Minibinder design against an ACT domain-containing protein

The target is an ACT domain-containing protein from Eubacteriales.

Target sequence: MFITQITVYLENNQGTLRSLTKLLAEHNIDMIALSIADTLHFGLARVLVREKDIEPAIAALRENGFMAKTNRVLCVGVQNQPAGLDSVLAIIEDSDISIEYMYSLNYILGSRALLVMRLSSEQMTSEQIAEMLDSKGVTLINQTEINRL

Starting binder sequence: DTEEIALEELMEFFMDIDPDEFEEIIKKSKKNKGFLKRLAEVALEYAKRQNDEEVAEIARELLERIQ

Co-folded model of the target and the binder:
């Protein structure tokens, strides 16, 4: 039910993001998605790659002095129609689940728009959240499907 | 909360990282060395606030190695 995301910690200065993208390009690693967030102490690059590229990307990043790790996230397929995202958000809201962050992929799969979500709940584990969403008919995109984009 | 999640993931990194592997990252990061020390300092401070003595000790040890 989960896919693997790479998180890279960035200093908040000019040129750091370009260093990241240049390194991945030099290693012929295609980014399926890139999302940038800033916190009080550091920046975050959230990078999605195909499974075959996860270990090479982590190795290349660490060999070049980037602190990088993997983490699990959900990828949701929403109907590519006006109410598609809202119907998923309604289920999430009704279940008392917080969206910690979300970003879209620039891909359509089976007429669905794709969104990565990090979800949390005071009552449910990440696994329980995924199982609940699946049981309510939310389309969850797995790692094999991500690999074929 | 994006900030809290980011700090928790940072603590997870330090909990899971091999100290020798982190030291290699530091050696490879001539221009990022100060930033990596700052990340360990942030993790240490957050670990103290969460009363996570295991992460705090790991962060202290790593900071001593990179001085």
């Amino acid at each position: 039910m989960f896919i693997t995301q790479i998180t890279v910690y960035l200093e908040n200065n000019q040129g750091t993001l370009r260093s990241l993208t240049k390194l991945l390009a030099e290693h012929n690693i295609d980014m399926i998605a890139l999302s940038i967030a800033d916190t009080l102490h550091f920046g975050l690059a959230r990078v999605l790659v195909r499974e075959k590229d996860i270990e090479p990307a982590i190795a290349a990043l660490r060999e070049n002095g980037f602190m990088a790790k993997t983490n699990r996230v959900l990828c949701v397929g929403v109907q590519n129609q006006p109410a598609g995202l809202d119907s998923v958000l309604a289920i999430i809201e009704d279940s008392d689940i917080s969206i910690e962050y979300m970003y879209s992929l620039n891909y359509i799969l089976g007429s669905r728009a794709l969104l990565v979500m990090r979800l949390s709940s005071e009552q449910m584990t990440s696994e329980q959240i995924a199982e609940m969403l699946d049981s309510k008919g939310v389309t969850l995109i797995n790692q094999t499907e991500i690999n074929r984009l | 909360d994006t900030e809290e999640i980011a700090l928790e993931e940072l603590m997870e990194f330090f909990m899971d990282i091999d100290p020798d592997e982190f030291e290699e990252i530091i050696k490879k990061s001539k221009k990022n060395k100060g930033f990596l020390k700052r990340l360990a300092e942030v993790a240490l401070e957050y670990a103290k606030r969460q009363n996570d003595e295991e992460v705090a000790e790991i962060a202290r040890e790593l900071l001593e190695r990179i001085q």

All structures and effects on binding described here are computed by a model, not measured.

The first candidate, Leu10→Lys/Leu39→Ile, is predicted to impair binding severely. In the starting binder, which is the initial baseline, Leu10 on helix 1 and Leu39 on helix 2 both lie against target Tyr9 and Phe42, and Leu39 also reaches target Met67. The edited binder cannot be placed reliably on the target. Burying a charged lysine against aromatic rings is a likely cause, though the isoleucine may contribute.

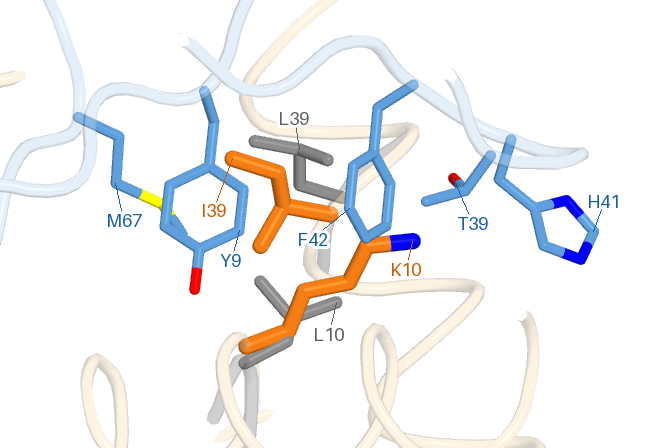
Leu10→Lys/Leu39→Ile is overlaid on the earlier pose, with old side chains in gray, new ones in orange and target residues, including Tyr9, Phe42 and Met67, in blue. Dashes in these pictures mark polar contacts in a single prediction; only those that persist from model to model count as bonds in the text.

With Glu21→Tyr, predicted affinity increases greatly. The glutamate on helix 2 forms a salt bridge with target Arg62. Tyrosine gives up that pairing but still rests against the arginine, and it hydrogen-bonds to the backbone of target Phe66 and Ala68. A rigid ring tipped with a hydroxyl seems well suited to spanning these sites. Helix 1 also changes partners, with binder Glu9 moving from target Arg118 to Arg46 and binder Glu12 taking up Arg118. This candidate becomes the baseline.

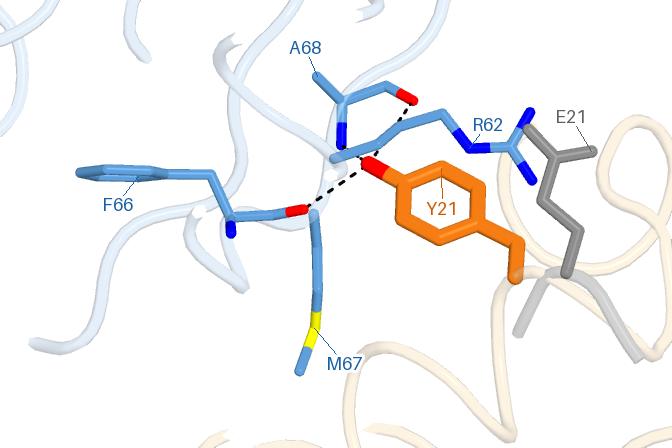
Glu21→Tyr is shown with target Arg62, Phe66, Met67 and Ala68.

Ile5→Asn leaves predicted binding about the same. Either side chain on helix 1 touches target Glu100, and asparagine adds a hydrogen bond to its backbone. The new bond may only repay the cost of taking the amide out of water. The baseline is kept.

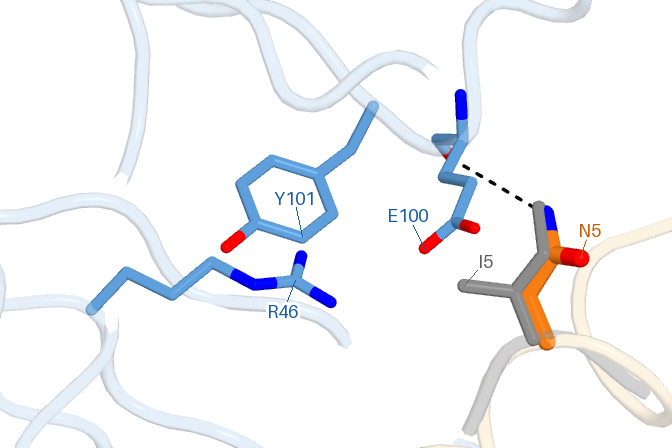
Ile5→Asn is shown with target Arg46, Glu100 and Tyr101.

Phe14→Leu/Lys28→His underperforms badly in silico. Position 14 on helix 1 has no lasting target contact in either the baseline or the candidate. On helix 2, histidine keeps the lysine's hydrogen bond to the backbone of target Glu63 and its contact with Gly65, while leaning on Asn64 in place of Glu63. These modest differences do not explain the drop. Removing the phenylalanine could disturb the binder's own packing, but the pair does not separate the edits.

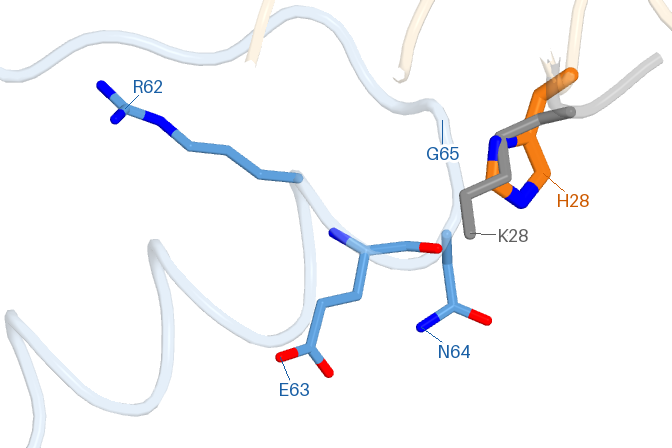
Lys28→His appears beside target Glu63, Asn64 and Gly65.

Glu12→Asp/Phe35→Tyr is predicted to diminish binding sharply. Binder Glu12 forms salt bridges with target Lys69 and Arg118, whereas the shorter aspartate only grazes Lys69. Phe35 on helix 2 nestles among target Tyr9, Leu10, Glu11, Phe42 and Met67. Tyrosine adds hydrogen bonds to the target backbone there but loses touch with Phe42. Both the lost charge pairing and a hydroxyl in a largely nonpolar site are plausible costs.

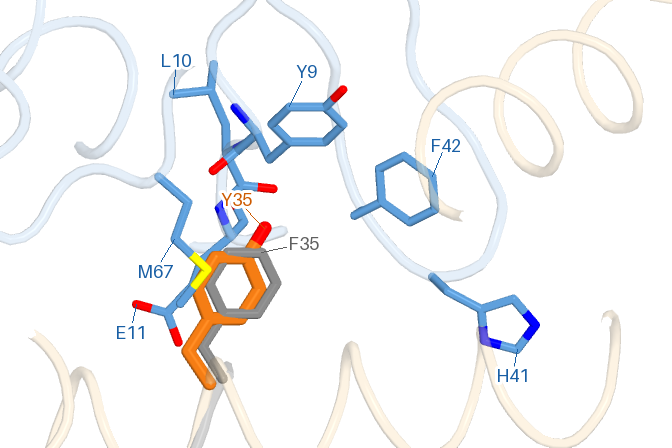
Phe35→Tyr is shown among target Tyr9, Leu10, Glu11, Phe42 and Met67.

With Ala40→Val, predicted affinity decreases. Neither residue at this helix 2 position holds a contact with the target, so the effect is presumably indirect. The bulkier, branched valine may nudge the helices, which would fit binder Ala6 leaving target Thr39 and binder Glu12 losing its salt bridge to target Arg118.

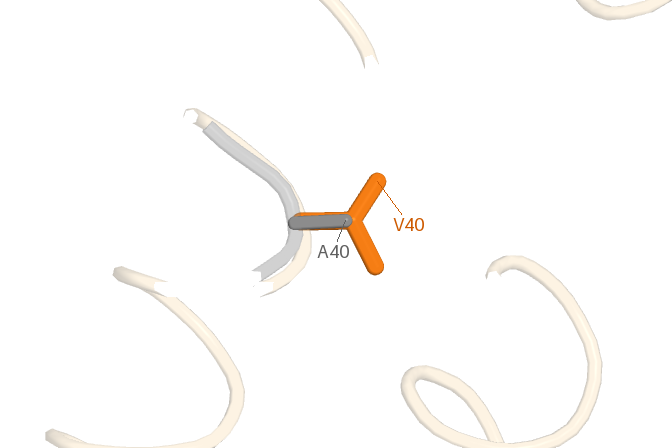
Ala40→Val is shown with no target residue close enough to draw.

Tyr21→Ile/Val42→Gln underperforms the baseline by a wide margin in silico. The isoleucine side chain cannot make the tyrosine's hydrogen bonds to target Phe66 and Ala68, and it hardly reaches Arg62. Further along helix 2, glutamine touches target His41 as valine does. Losing the tyrosine's anchorage is a natural explanation, although the glutamine may share the blame.

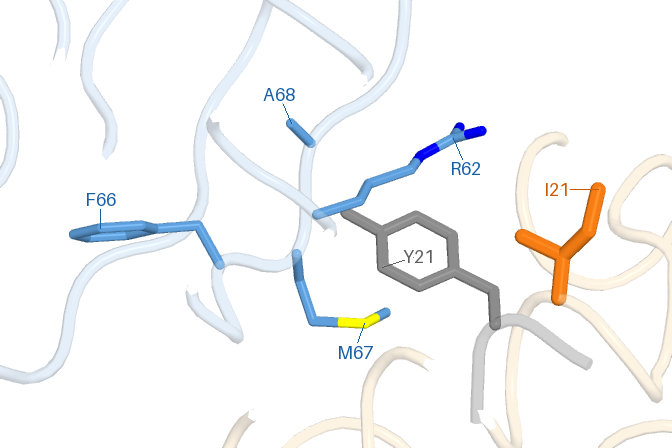
Tyr21→Ile appears with target Arg62, Phe66, Met67 and Ala68.

Glu9→Gln is predicted to impair binding heavily. In the baseline, Glu9 on helix 1 lies against target Leu44, forms a salt bridge with Arg46 and hydrogen-bonds through its own backbone to target Tyr9. With glutamine, the model finds no dependable binding arrangement. The side chains are nearly the same size, so the negative charge is probably what matters.

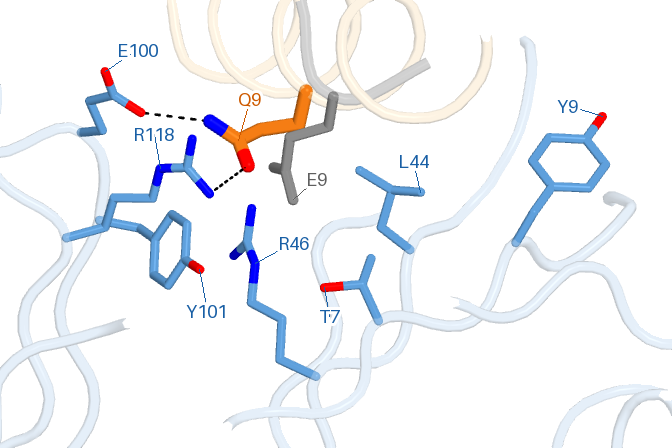
Glu9→Gln is shown with target residues including Tyr9, Leu44, Arg46 and Arg118.

Predicted affinity decreases steeply for Glu9→Ser/Phe13→Val, and the binder's placement is uncertain. Serine lacks the charge and reach to pair with target Arg46. One helical turn away, valine is probably too small to replace a ring that covers target Tyr9, Met67, Ala68 and Lys69. The loss of Glu9 could be enough by itself, so the cost of losing Phe13 remains unknown.

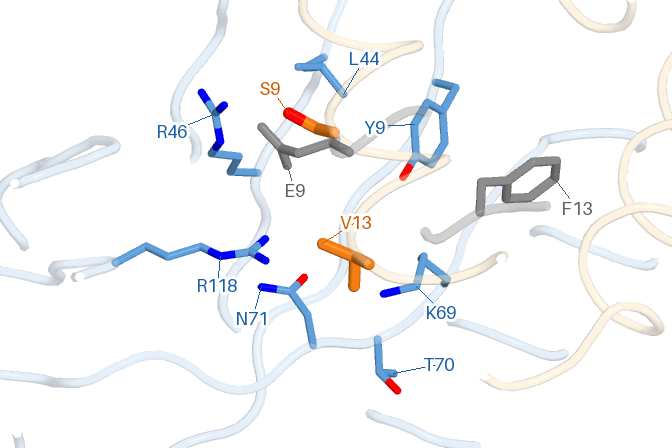
Glu9→Ser/Phe13→Val is overlaid on the earlier pose near target Tyr9, Leu44, Arg46 and Lys69.

Val42→Ala is predicted to diminish binding greatly. Alanine still touches target His41, but the binder shifts on the target. Binder Glu3 gains hydrogen bonds to target Thr39 and His41, while binder Glu9 loses its links to target Tyr9 and Arg46. Valine's bulk may help seat the binder so that these more distant contacts can form.

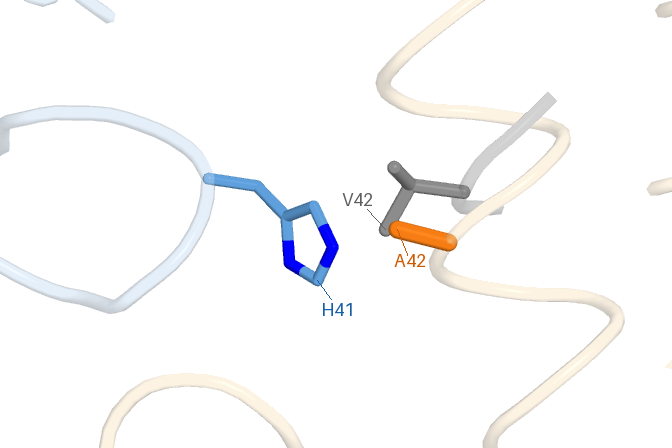
Val42→Ala is shown next to target His41.

In silico, Ala6→Phe/Phe35→Arg strongly underperforms. Ala6 on helix 1 fits against target Thr39 and Phe42, and phenylalanine spreads onto Tyr9, His41 and Leu44 as well. Binder Arg35 gains a salt bridge to target Glu11 and a hydrogen bond to the Gly65 backbone, but abandons target Tyr9, Leu10 and Phe42. The binder's own Leu10 also comes off target Phe42. The new contacts apparently cannot offset the disturbed nonpolar packing, and either edit could be responsible.

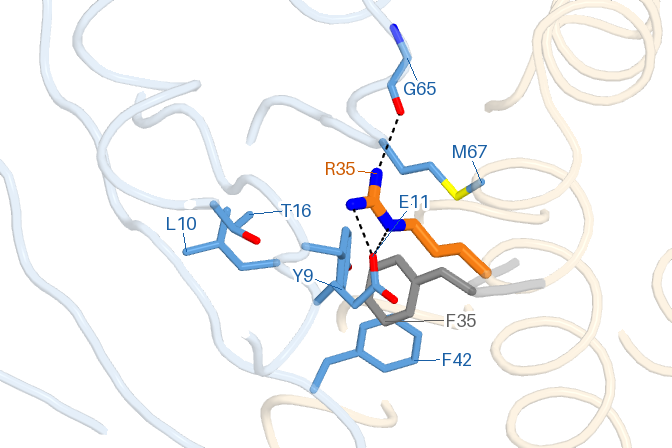
Phe35→Arg appears among target Tyr9, Leu10, Glu11, Phe42, Gly65 and Met67.

Asp16→Asn/Leu36→Val is predicted to impair binding. Asp16 on helix 1 forms a salt bridge with target Lys69, while neutral asparagine keeps no regular contact. Leu36 on helix 2 rests on target Met67, which the shorter valine only brushes, and binder Phe35 loses that methionine too. Each edit removes an interaction, so both may contribute.

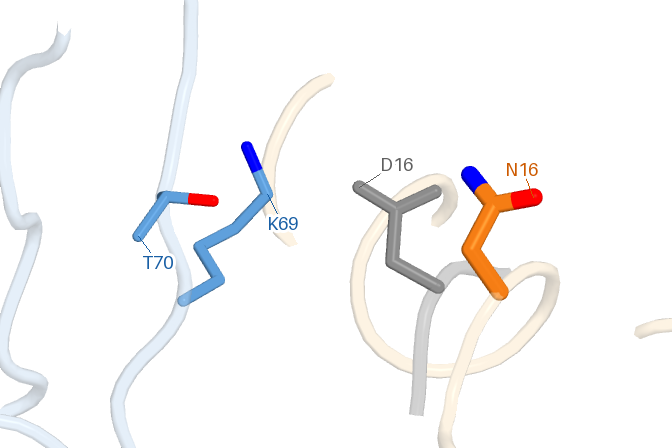
Asp16→Asn is shown with target Lys69 and Thr70.

With Val42→Tyr, predicted affinity decreases sharply. Tyrosine keeps the contact with target His41 and adds a hydrogen bond to it, but binder Glu3 and Ala6 lose their packing against target Leu40 and Thr39, respectively. Since alanine also fares poorly here, the position seems to suit a nonpolar side chain of about valine's size.

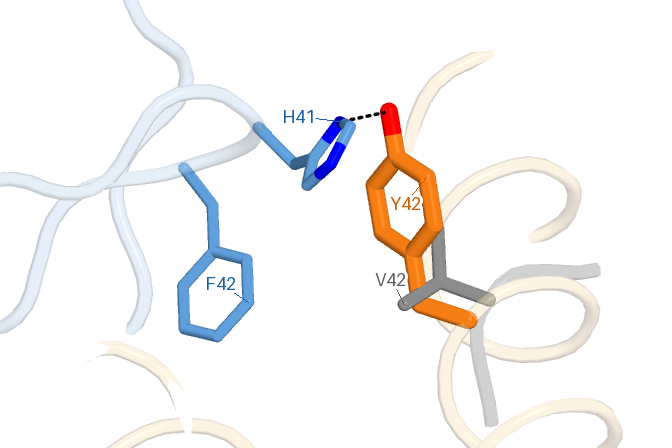
Val42→Tyr is shown beside target His41 and Phe42.

Glu3→Leu performs on a par with the baseline in silico. Near the start of helix 1, the glutamate touches target Thr39 and Leu40 and hydrogen-bonds to the Leu40 backbone. Leucine retains only the Thr39 contact, which suggests that this peripheral hydrogen bond is dispensable. The edit is not carried forward.

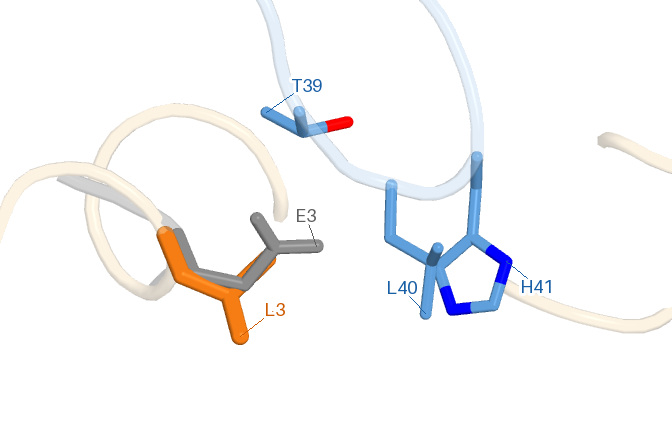
Glu3→Leu appears with target Thr39, Leu40 and His41.

Ile5→Asn/Lys28→His is predicted to boost binding. Binder Asn5 stays against target Glu100, and His28 again keeps the hydrogen bond to target Glu63 while lying along Asn64 and Gly65. Elsewhere, binder Asp1 gains a salt bridge with target Arg46, a backbone-to-backbone hydrogen bond with Glu100 and contact with Tyr101. This better-seated N-terminus may explain the gain. Asn5 alone is neutral and His28 is not tested alone, so the credit goes to the pair, and both edits enter the baseline.

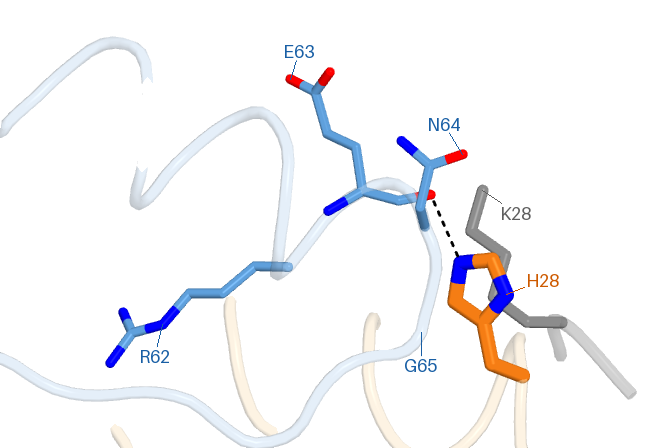
Lys28→His is shown with target Arg62, Glu63, Asn64 and Gly65.

Lys48→Glu/Val55→Ala underperforms severely in silico. Neither position, on helices 2 and 3 respectively, engages the target before or after. Even so, binder Glu9 loses its salt bridge to target Arg46 and ends up near the like-charged target Glu100, while binder Glu12 loses its pairing with target Arg118. Altered charge or packing within the binder may be passed on to the interface, but the contacts do not show how.

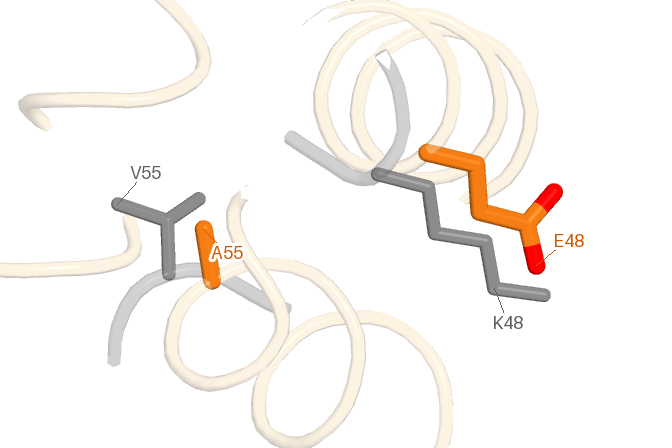
Lys48→Glu/Val55→Ala is shown with no target residue within drawing range.

Phe14→Leu/Asn32→Ala is predicted to diminish binding. Position 14 again makes no persistent target contact, and position 32 on helix 2 only skims target Gly65 and Met67 with either side chain, so local contacts explain little. Further off, binder Asp1 loses its backbone hydrogen bond to target Glu100. Both candidates carrying Leu14 lose ground, which suggests a structural role for Phe14 without proving one.

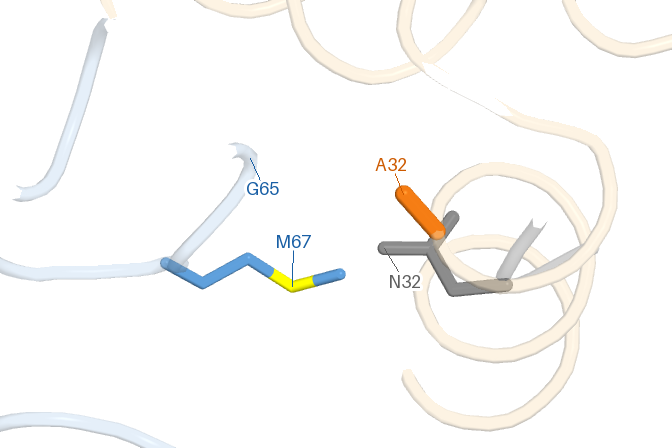
Asn32→Ala is shown near target Gly65 and Met67.

The best design overall carries Ile5→Asn/Glu21→Tyr/Lys28→His. It far outperforms the starting binder in silico, and its interface is modelled with confidence.

Final binder sequence: DTEENALEELMEFFMDIDPDYFEEIIKHSKKNKGFLKRLAEVALEYAKRQNDEEVAEIARELLERIQ

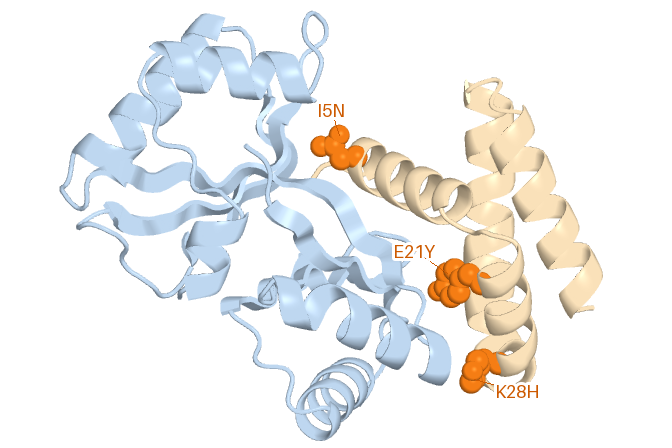
The whole final complex is shown with the target in pale blue, the binder in pale orange and the side chains that differ from the start as orange spheres.

The predictions favor a binder that covers target Tyr9, Phe42 and Met67 with nonpolar side chains, here aromatic rings at binder positions 13 and 35 and leucines at 10, 36 and 39, although the evidence for these comes from paired edits. The clearest individual preferences are for tyrosine at 21, spanning target Arg62 and the backbone of Phe66 and Ala68, for negatively charged glutamate at 9, facing target Arg46, and for medium-sized valine at 42, beside target His41. Acidic side chains at 12 and 16 appear to suit the patch formed by target Lys69 and Arg118. Binder Asn5 and His28 help as a pair, while position 3 tolerates leucine.

The predictions disfavor neutralizing binder Glu9, putting charges into the nonpolar patch, shortening the side chains that reach it, and making position 42 much smaller or larger. Extra hydrogen bonds do not appear to make up for disturbed packing. Binder positions 14, 40, 48 and 55 are also best left alone, since every candidate that edits them has lower predicted affinity despite their lack of lasting target contact.